Nanobody design against an Acytosteliales ribosomal protein/NADH dehydrogenase domain-containing protein

The site posed a problem of mixed chemistry. Its strands carried lysines and glutamates, which are costly to strip of water, beside isoleucine, methionine, valine and phenylalanine, which favor burial. A binder had to cover the greasy side chains while accommodating the charges.

The target was a ribosomal protein/NADH dehydrogenase domain-containing protein from Acytosteliales, possibly a single domain of it: MQRFYKVLDLPKPKQYSALYKAYCMQKIYLYNTEKITFITSKYGKDVTGSRMFKYTYLEPFKYWNSDVQFEEKKMISGEPGVEIKKVDGTVHFIAGRGKTADQLITEVLEKADGKKINVNIPDY

The starting binder was a 115-residue nanobody: QVQLQESGGGLVQAGGSLRLSCAVSGITVSDAFLYWYRQAPGKQRELVAIILFLDFTTYADSAKGRFTISRDNTKNTVYLQMDNLKPEDTAVYYCNAVYPYGEYWGQGTQVTVSS

Computed backbone of the complex, before any changes:
């Protein structure tokens, strides 16, 4: 990932420490989760929450959870949302249409056993 | 060329079972959303079942508990197991695959459930 501060709508960093700070604000470990597939749709309406979810949460998830498989799928139509496979084989799907990024993250954390980690970030 | 070919339809007594198959060529089933639809004479085509990339499944209310969608990636085939069939399940059943650059349909297979 490059230019993460642009994706997260943060000030341009002078050093990698600002990028690290941006990711620490969304430091979340996903427990008992094997794979997450993020699905977007070319056609359809009311997908703004899915785009904001990608920028706010999905990239930090990838950064902090290298043992979890992540896929992004762009489909011509159909079912935008987040598909989650747990280590026990259970599969969940959170539909993305009509939801804000905050609504999506709430449901995603519930199904992916997400735990936010408080990080003490020095002010440089 | 993407092709979808349904099979496994036929005549069955109420309470019986059928397994529909949809053989897919030109596309990998693991890369598509996969659907079963049905259309009874004089009625609109209706969704029956969906399977997503990680095998999340969902069903129309009329199919829940009786029908199971699945796929076999090694055979590039989608299935619809239909149990406890009722006369109102009589229809032509279609498989449908949605891919990043296209959407494809089979020509259908007839299912007839006698009372």

All structures and binding outcomes here were model predictions, and experiments might show otherwise. Residues were numbered sequentially along each chain, without an antibody numbering scheme. At the outset, the binder's CDR2 loop lay against target Glu83, while Asp31 in CDR1 formed a salt bridge with target Lys73. Each candidate was built from, and compared with, the best design so far, called the parent sequence.

Candidate 1. Y35E replaced a CDR1 tyrosine that only grazed target Gly78 and Glu79. Next to the parent sequence, the variant was predicted to bind worse. It had no reliable pose, so its contacts were unknown. A new carboxylate near Glu79 may have been repelled.

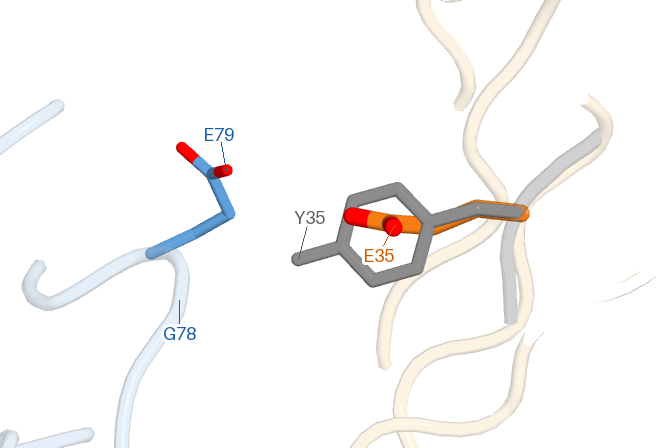
Y35E laid onto the parent's pose near target Gly78 and Glu79, with the old side chain gray, the new one orange and target residues blue. Dashes in these pictures mark polar contacts in a single prediction; the text goes by what most predictions agree on, which may be fewer bonds.

Candidate 2. L52M changed a CDR2 leucine that rested on target Glu79 and Phe93. The prediction was a worse binder, and the complex could not be modelled with confidence. Methionine is also nonpolar, so its greater flexibility may have been the cost, at least in this parent sequence.

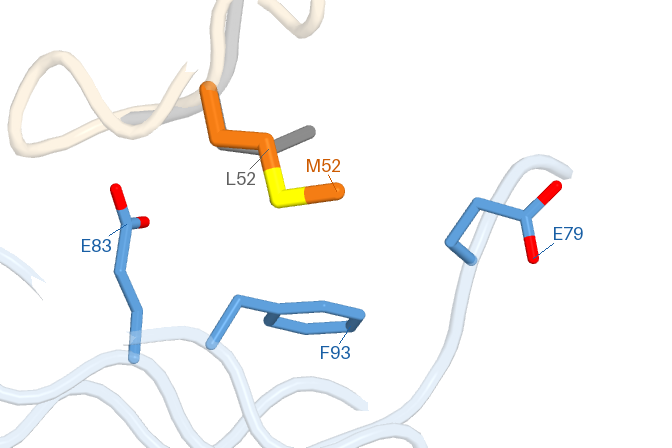
L52M with target Glu79, Glu83 and Phe93.

Candidate 3. L54F changed a CDR2 leucine that lay against target Lys35 and Glu83 and hydrogen-bonded to Glu83 through its backbone. The computed verdict was an impaired binder. No dependable pose emerged. A rigid ring may have fitted poorly where the leucine had sat.

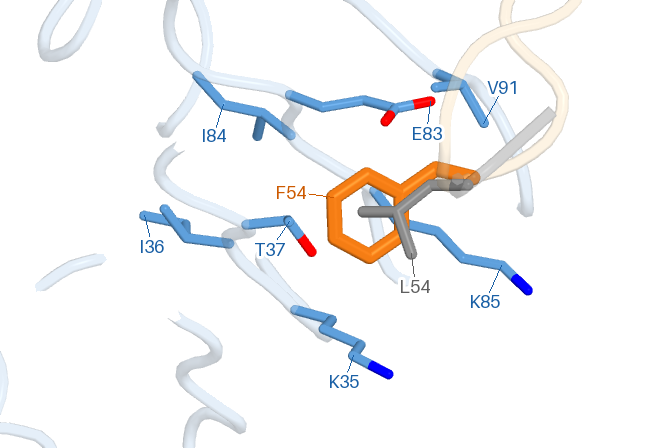
L54F overlaid on the parent's pose, among target Lys35, Thr37, Glu83 and Lys85.

Candidate 4. L54W put tryptophan in place of the same leucine, beside target Lys35 and Glu83. With this change included, the binder was expected to underperform the parent sequence. Its placement was again uncertain. Together, the two aromatic substitutions suggested limited room at this position.

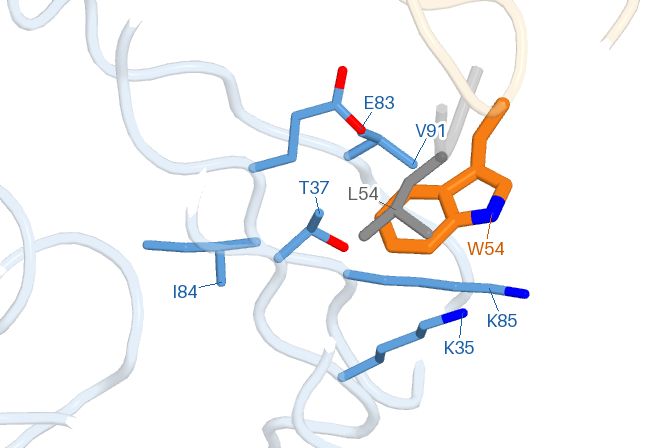
L54W with target Lys35, Thr37, Glu83 and Lys85.

Candidate 5. F33L+Y35R+D55S combined changes in CDR1 and CDR2. Binder Phe33 had covered target Ile39, Met75, Gly78 and Glu79, Tyr35 had brushed the last two, and the Asp55 backbone had bonded to target Glu83. In the computational screen, the combination was predicted to weaken binding. It gave no trustworthy pose, and the loss could not be assigned to any one change.

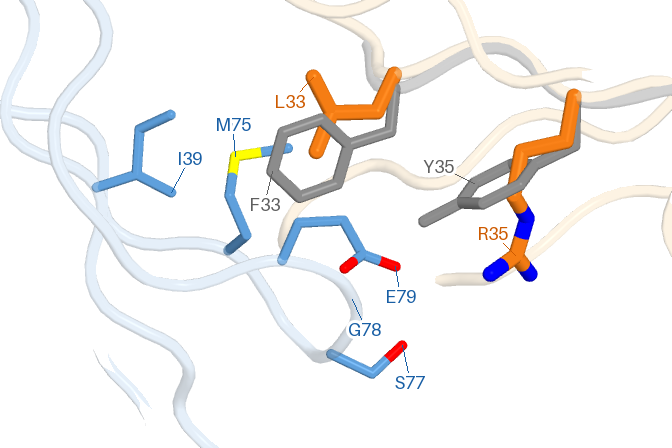
F33L and Y35R superimposed on the parent's pose, near target Ile39, Met75, Gly78 and Glu79.

Candidate 6. D55G removed the side chain of a CDR2 aspartate whose backbone hydrogen-bonded to target Glu83. Compared with the parent sequence, the variant was predicted to bind better, and the change was carried forward. Gly55 kept the backbone bond. Removing a negative charge near Glu83 probably helped, and glycine may also have let the loop turn more easily.

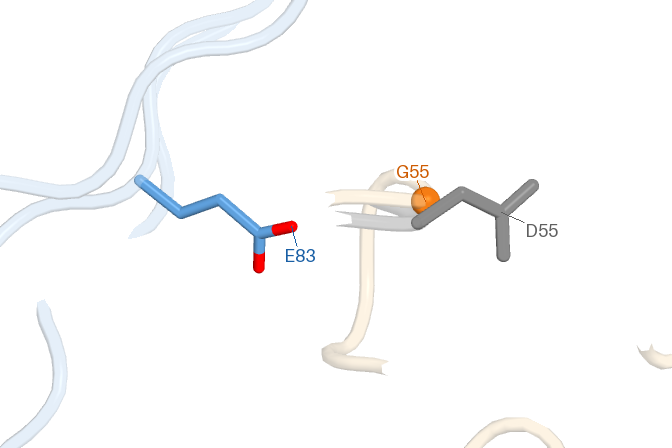
D55G beside target Glu83.

Candidate 7. L52I+F53G+L54T altered consecutive CDR2 residues. In the parent sequence, Leu52 touched target Glu83 and Phe93, Phe53 touched target Ile39, Lys73 and Met75, and Leu54 touched target Lys35, Thr37, Glu83 and Lys85. The backbones of Phe53 and Leu54 also bonded to Glu83. The model returned a far worse binder, with no convincing pose. Losing so much nonpolar surface was a plausible cause, though the individual effects were not separable.

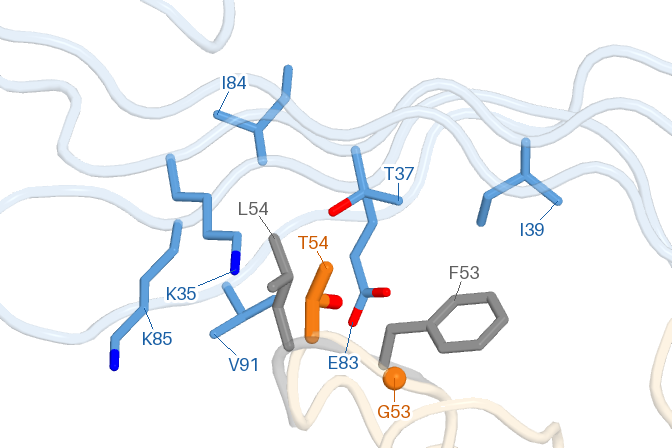
L54T and F53G laid onto the parent's pose, with target Lys35, Thr37, Ile39 and Glu83.

Candidate 8. L52F enlarged the CDR2 leucine that lay against target Glu83 and Phe93. The predicted verdict was an improved binder, which became the parent sequence. Phe52 retained those contacts and also reached target Glu79. The broader ring probably covered this patch more fully in this background.

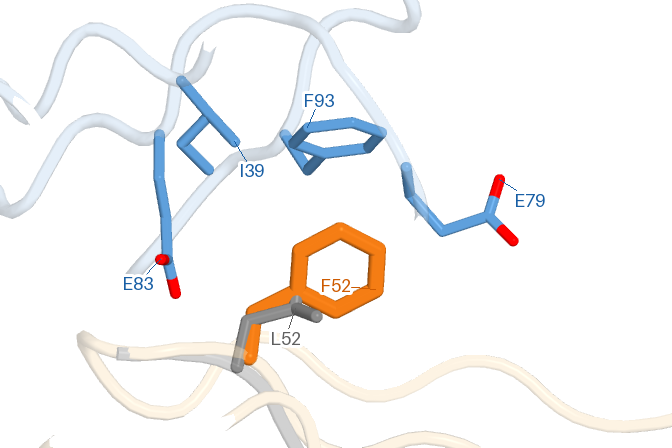
L52F with target Ile39, Glu79, Glu83 and Phe93.

Candidate 9. F53S+G55F+P100Q spanned CDR2 and CDR3. Binder Phe53 had rested on target Ile39, Lys73 and Met75, its backbone and that of Gly55 had bonded to target Glu83, and Pro100 had touched Met75. Carrying these changes, the binder was expected to fall far short of the parent sequence. No pose was credible. Losing the ring at 53 or crowding the loop at 55 could have been responsible, but neither was tested alone.

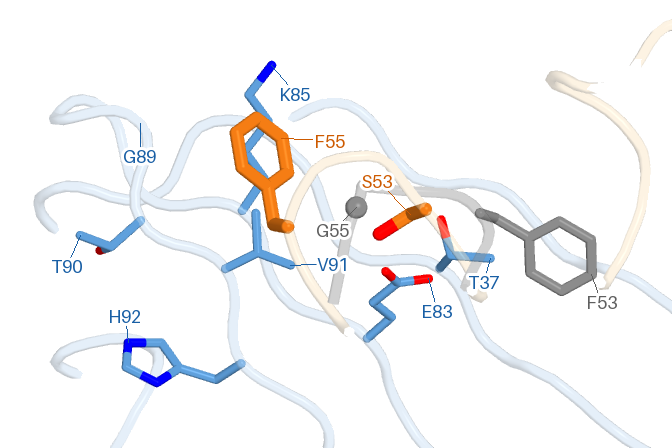
F53S and G55F overlaid on the parent's pose, near target Thr37, Glu83, Lys85 and Val91.

Candidate 10. Y99N replaced a CDR3 tyrosine that made only glancing contact with target Met75 and Ile76. The screen predicted stronger binding, and the change was kept. Asn99 formed a backbone-to-backbone hydrogen bond with Ile76. Elsewhere, binder Tyr35 gained a hydrogen bond to target Glu79, while binder Val98 packed against target Ser77 and binder Glu103 hydrogen-bonded to it. The smaller residue seemingly let CDR3 settle against the target's loop.

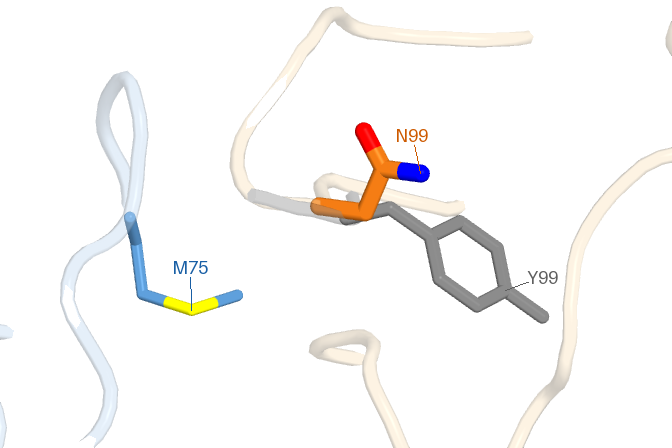
Y99N beside target Met75.

Candidate 11. F33I+V98T+P100Q changed CDR1 and CDR3. Binder Phe33 had covered target Ile39, Met75, Gly78 and Glu79, Val98 had touched target Ser77, and Pro100 had touched Met75. Next to the parent sequence, this variant was modelled as binding better, and all three changes were adopted. Ile33 and Thr98 now packed against Met75, and Gln100 against target Lys74, while the bond from binder Tyr35 to Glu79 disappeared. Repacking around Met75 may have outweighed the lost contacts, but no single change could be credited.

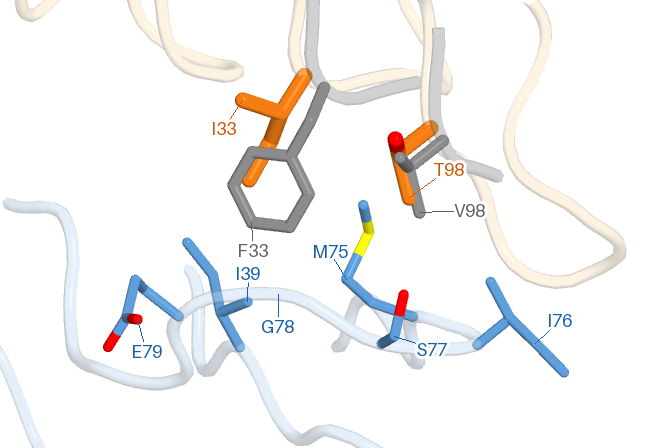
F33I and V98T with target Ile39, Met75, Ser77 and Glu79.

Candidate 12. F52M changed the CDR2 phenylalanine, which by now touched only target Phe93. The prediction was essentially no change in binding, and the parent sequence stood. Met52 also lay against Phe93. Since methionine had been unfavorable in candidate 2, this tolerance appeared to depend on the surrounding sequence.

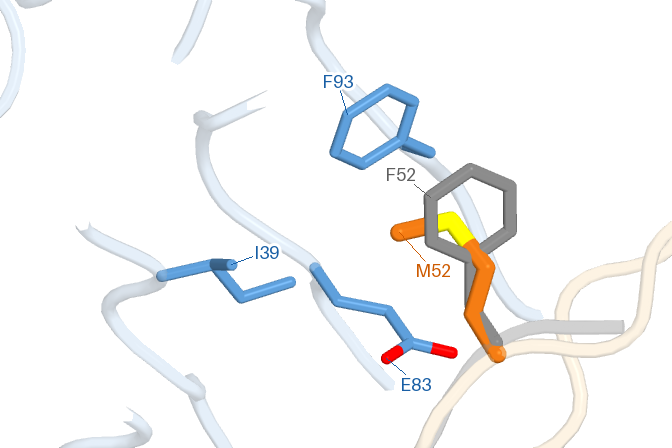
F52M with target Ile39, Glu83 and Phe93.

Candidate 13. F56W enlarged a CDR2 phenylalanine that contacted target Glu83, Val91, His92 and Phe93 and bonded to Glu83 through its backbone. The computed verdict was an impaired binder. Trp56 preserved all those interactions, and binder Phe52 even gained contact with target Ile39. The contacts did not explain the loss.

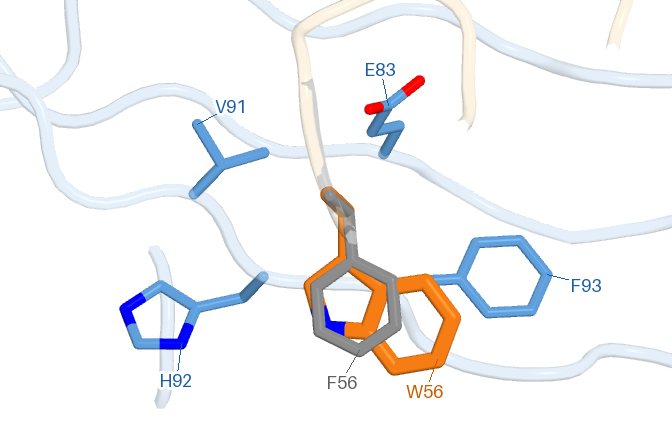
F56W with target Glu83, Val91, His92 and Phe93.

Candidate 14. F52L restored the original leucine in place of the ring resting on target Phe93. With this change, the binder was expected to track the parent sequence closely, so Phe52 stayed. Leu52 touched target Glu83 and Phe93, and binder Phe53 gained contact with target Thr37. The ring's earlier advantage had apparently faded, perhaps because it no longer reached target Glu79.

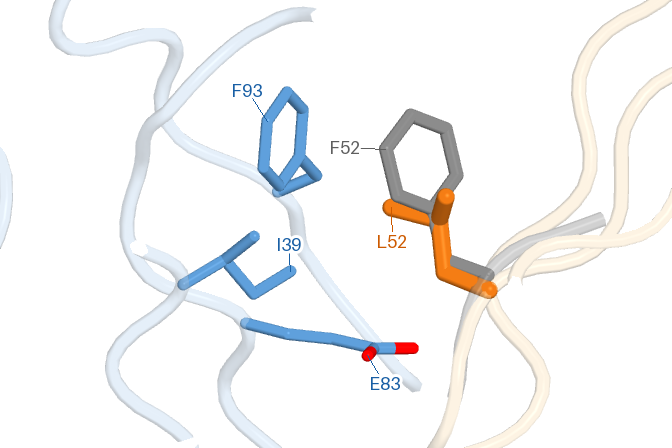
F52L with target Ile39, Glu83 and Phe93.

Candidate 15. F52T put a small polar residue in place of the same ring on target Phe93. In the computational screen, it was predicted to weaken binding greatly. Thr52 hydrogen-bonded to target Glu83 but no longer touched Phe93. Binder Leu54 gained contact with target Val91, while binder Phe56 lost its packing against Glu83. The new hydrogen bond seemed a poor exchange for the nonpolar cover that phenylalanine, leucine and methionine had each supplied.

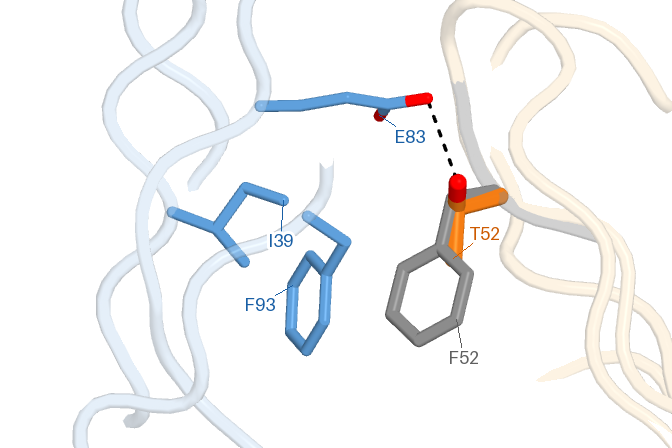
F52T with target Ile39, Glu83 and Phe93.

Candidate 16. F52L+F53L+L54I exchanged nonpolar residues within CDR2. Binder Phe52 had touched target Phe93, Phe53 had touched target Ile39, Lys73 and Met75, and Leu54 had touched target Lys35, Thr37 and Glu83, with backbone bonds from both 53 and 54 to Glu83. Against the parent sequence, the variant was predicted to bind far worse, and its pose was unresolved. F52L alone had been neutral, which pointed to the other changes or to the combination. Side-chain shape probably mattered as well as hydrophobicity.

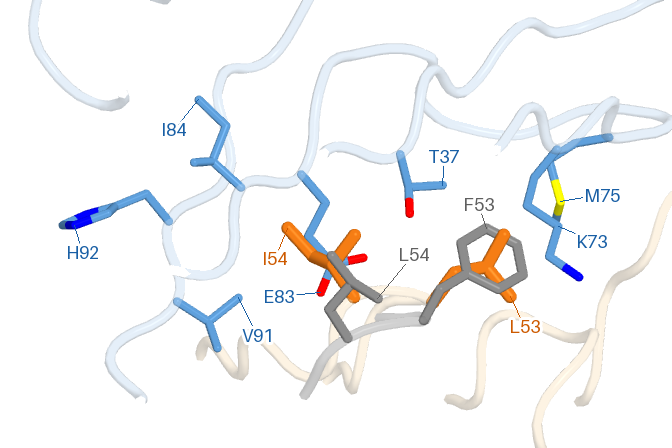
L54I and F53L superimposed on the parent's pose, with target Thr37, Lys73, Met75 and Glu83.

Candidate 17. I33M changed the CDR1 isoleucine lying against target Met75. The model indicated about the same binding, and Ile33 was retained. Met33 made the same contact, suggesting that either nonpolar side chain could serve.

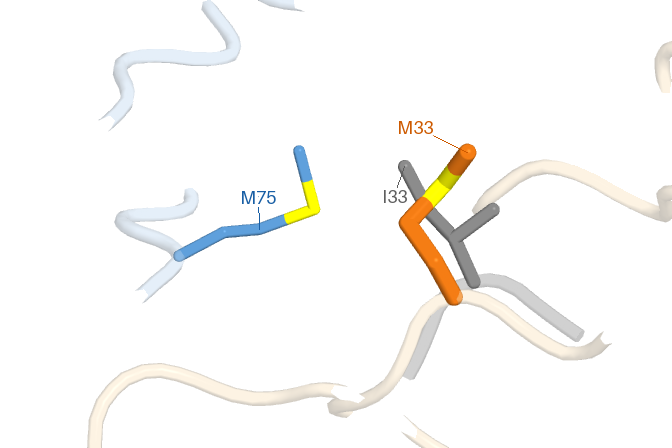
I33M beside target Met75.

Candidate 18. S30Y+L54P+F56T altered CDR1 and CDR2. Binder Ser30 had skimmed target Lys73, Leu54 had lain on target Lys35, Thr37 and Glu83, and Phe56 on target Glu83, Val91, His92 and Phe93. Both CDR2 residues had backbone bonds to Glu83. The predicted verdict was a severely impaired binder, lacking a reliable pose. Proline has no backbone NH to donate and threonine cannot cover what a ring does, so either could have contributed, though neither was isolated.

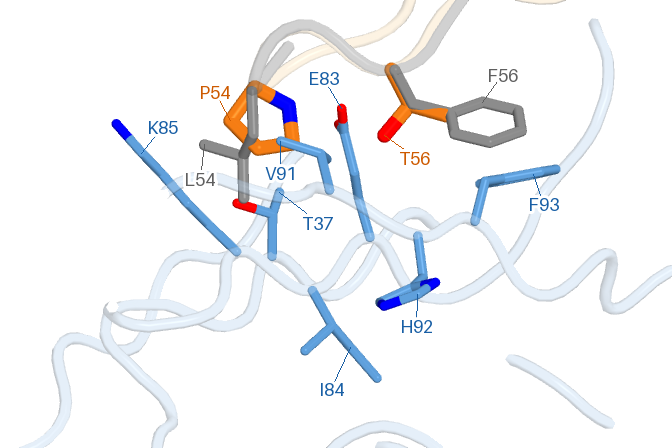
L54P and F56T laid onto the parent's pose, with target Thr37, Glu83, Val91, His92 and Phe93.

Candidate 19. L54S shortened the CDR2 leucine that packed against target Lys35, Thr37 and Glu83 and bonded to Glu83 through its backbone. With serine there, the binder was expected to underperform the parent sequence by a wide margin. Ser54 kept the backbone bond and added a further hydrogen bond to Glu83, which binder Phe53 now touched as well. However, the packing on Lys35 and Thr37 was gone, binder Gly55 and Phe56 lost their backbone bonds to Glu83, and Phe56 no longer packed against it. Leucine probably held the whole loop in position.

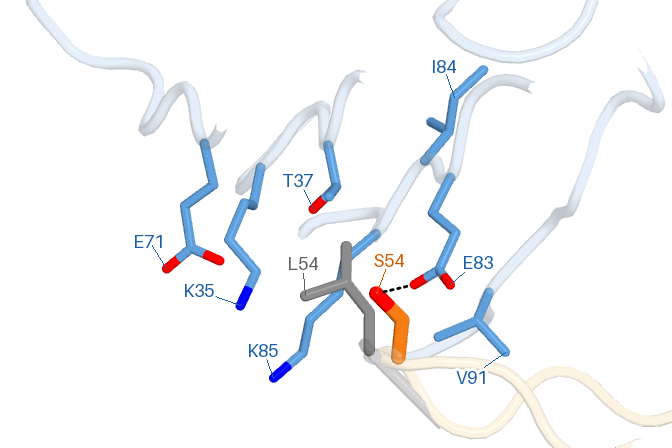
L54S with target Lys35, Thr37, Glu83 and Lys85.

The best design overall was candidate 11, carrying F33I+L52F+D55G+V98T+Y99N+P100Q. It had a confidently modelled interface and was predicted to bind far better than the starting nanobody.

Its sequence was: QVQLQESGGGLVQAGGSLRLSCAVSGITVSDAILYWYRQAPGKQRELVAIIFFLGFTTYADSAKGRFTISRDNTKNTVYLQMDNLKPEDTAVYYCNATNQYGEYWGQGTQVTVSS

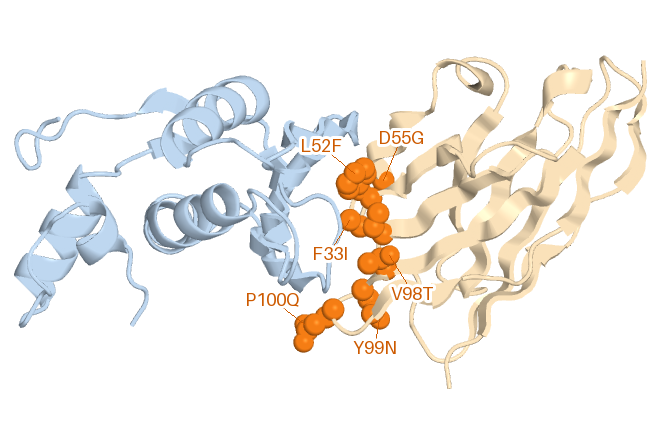
The final complex, with the target pale blue, the binder pale orange and side chains that differ from the start shown as orange spheres.

Against this target, the predictions favored a CDR2 whose backbone at positions 53 to 56 hydrogen-bonded to target Glu83, with glycine at 55 and well-fitted nonpolar side chains around it. Binder Phe53 covered target Ile39, Lys73 and Met75, although it was only ever replaced alongside other changes. Position 54 favored leucine against target Lys35 and Thr37, and position 56 favored phenylalanine over tryptophan against target Val91, His92 and Phe93. Position 52 needed a sizable nonpolar residue on Phe93, with phenylalanine, leucine and methionine comparable in the final background.

Outside CDR2, the favored arrangement placed isoleucine or methionine at binder position 33 on target Met75, and asparagine at 99 with its backbone bonded to target Ile76. Supporting contacts ran from binder Asp31 to target Lys73, Thr98 to Met75, Gln100 to Lys74 and Glu103 to Ser77, though none was tested alone. The predictions disfavored acidic residues at binder positions 35 and 55, near the target's glutamates, and aromatic rings at 54. Among single changes, they weighed most heavily against small polar residues at 52 or 54, even when these added a hydrogen bond to Glu83.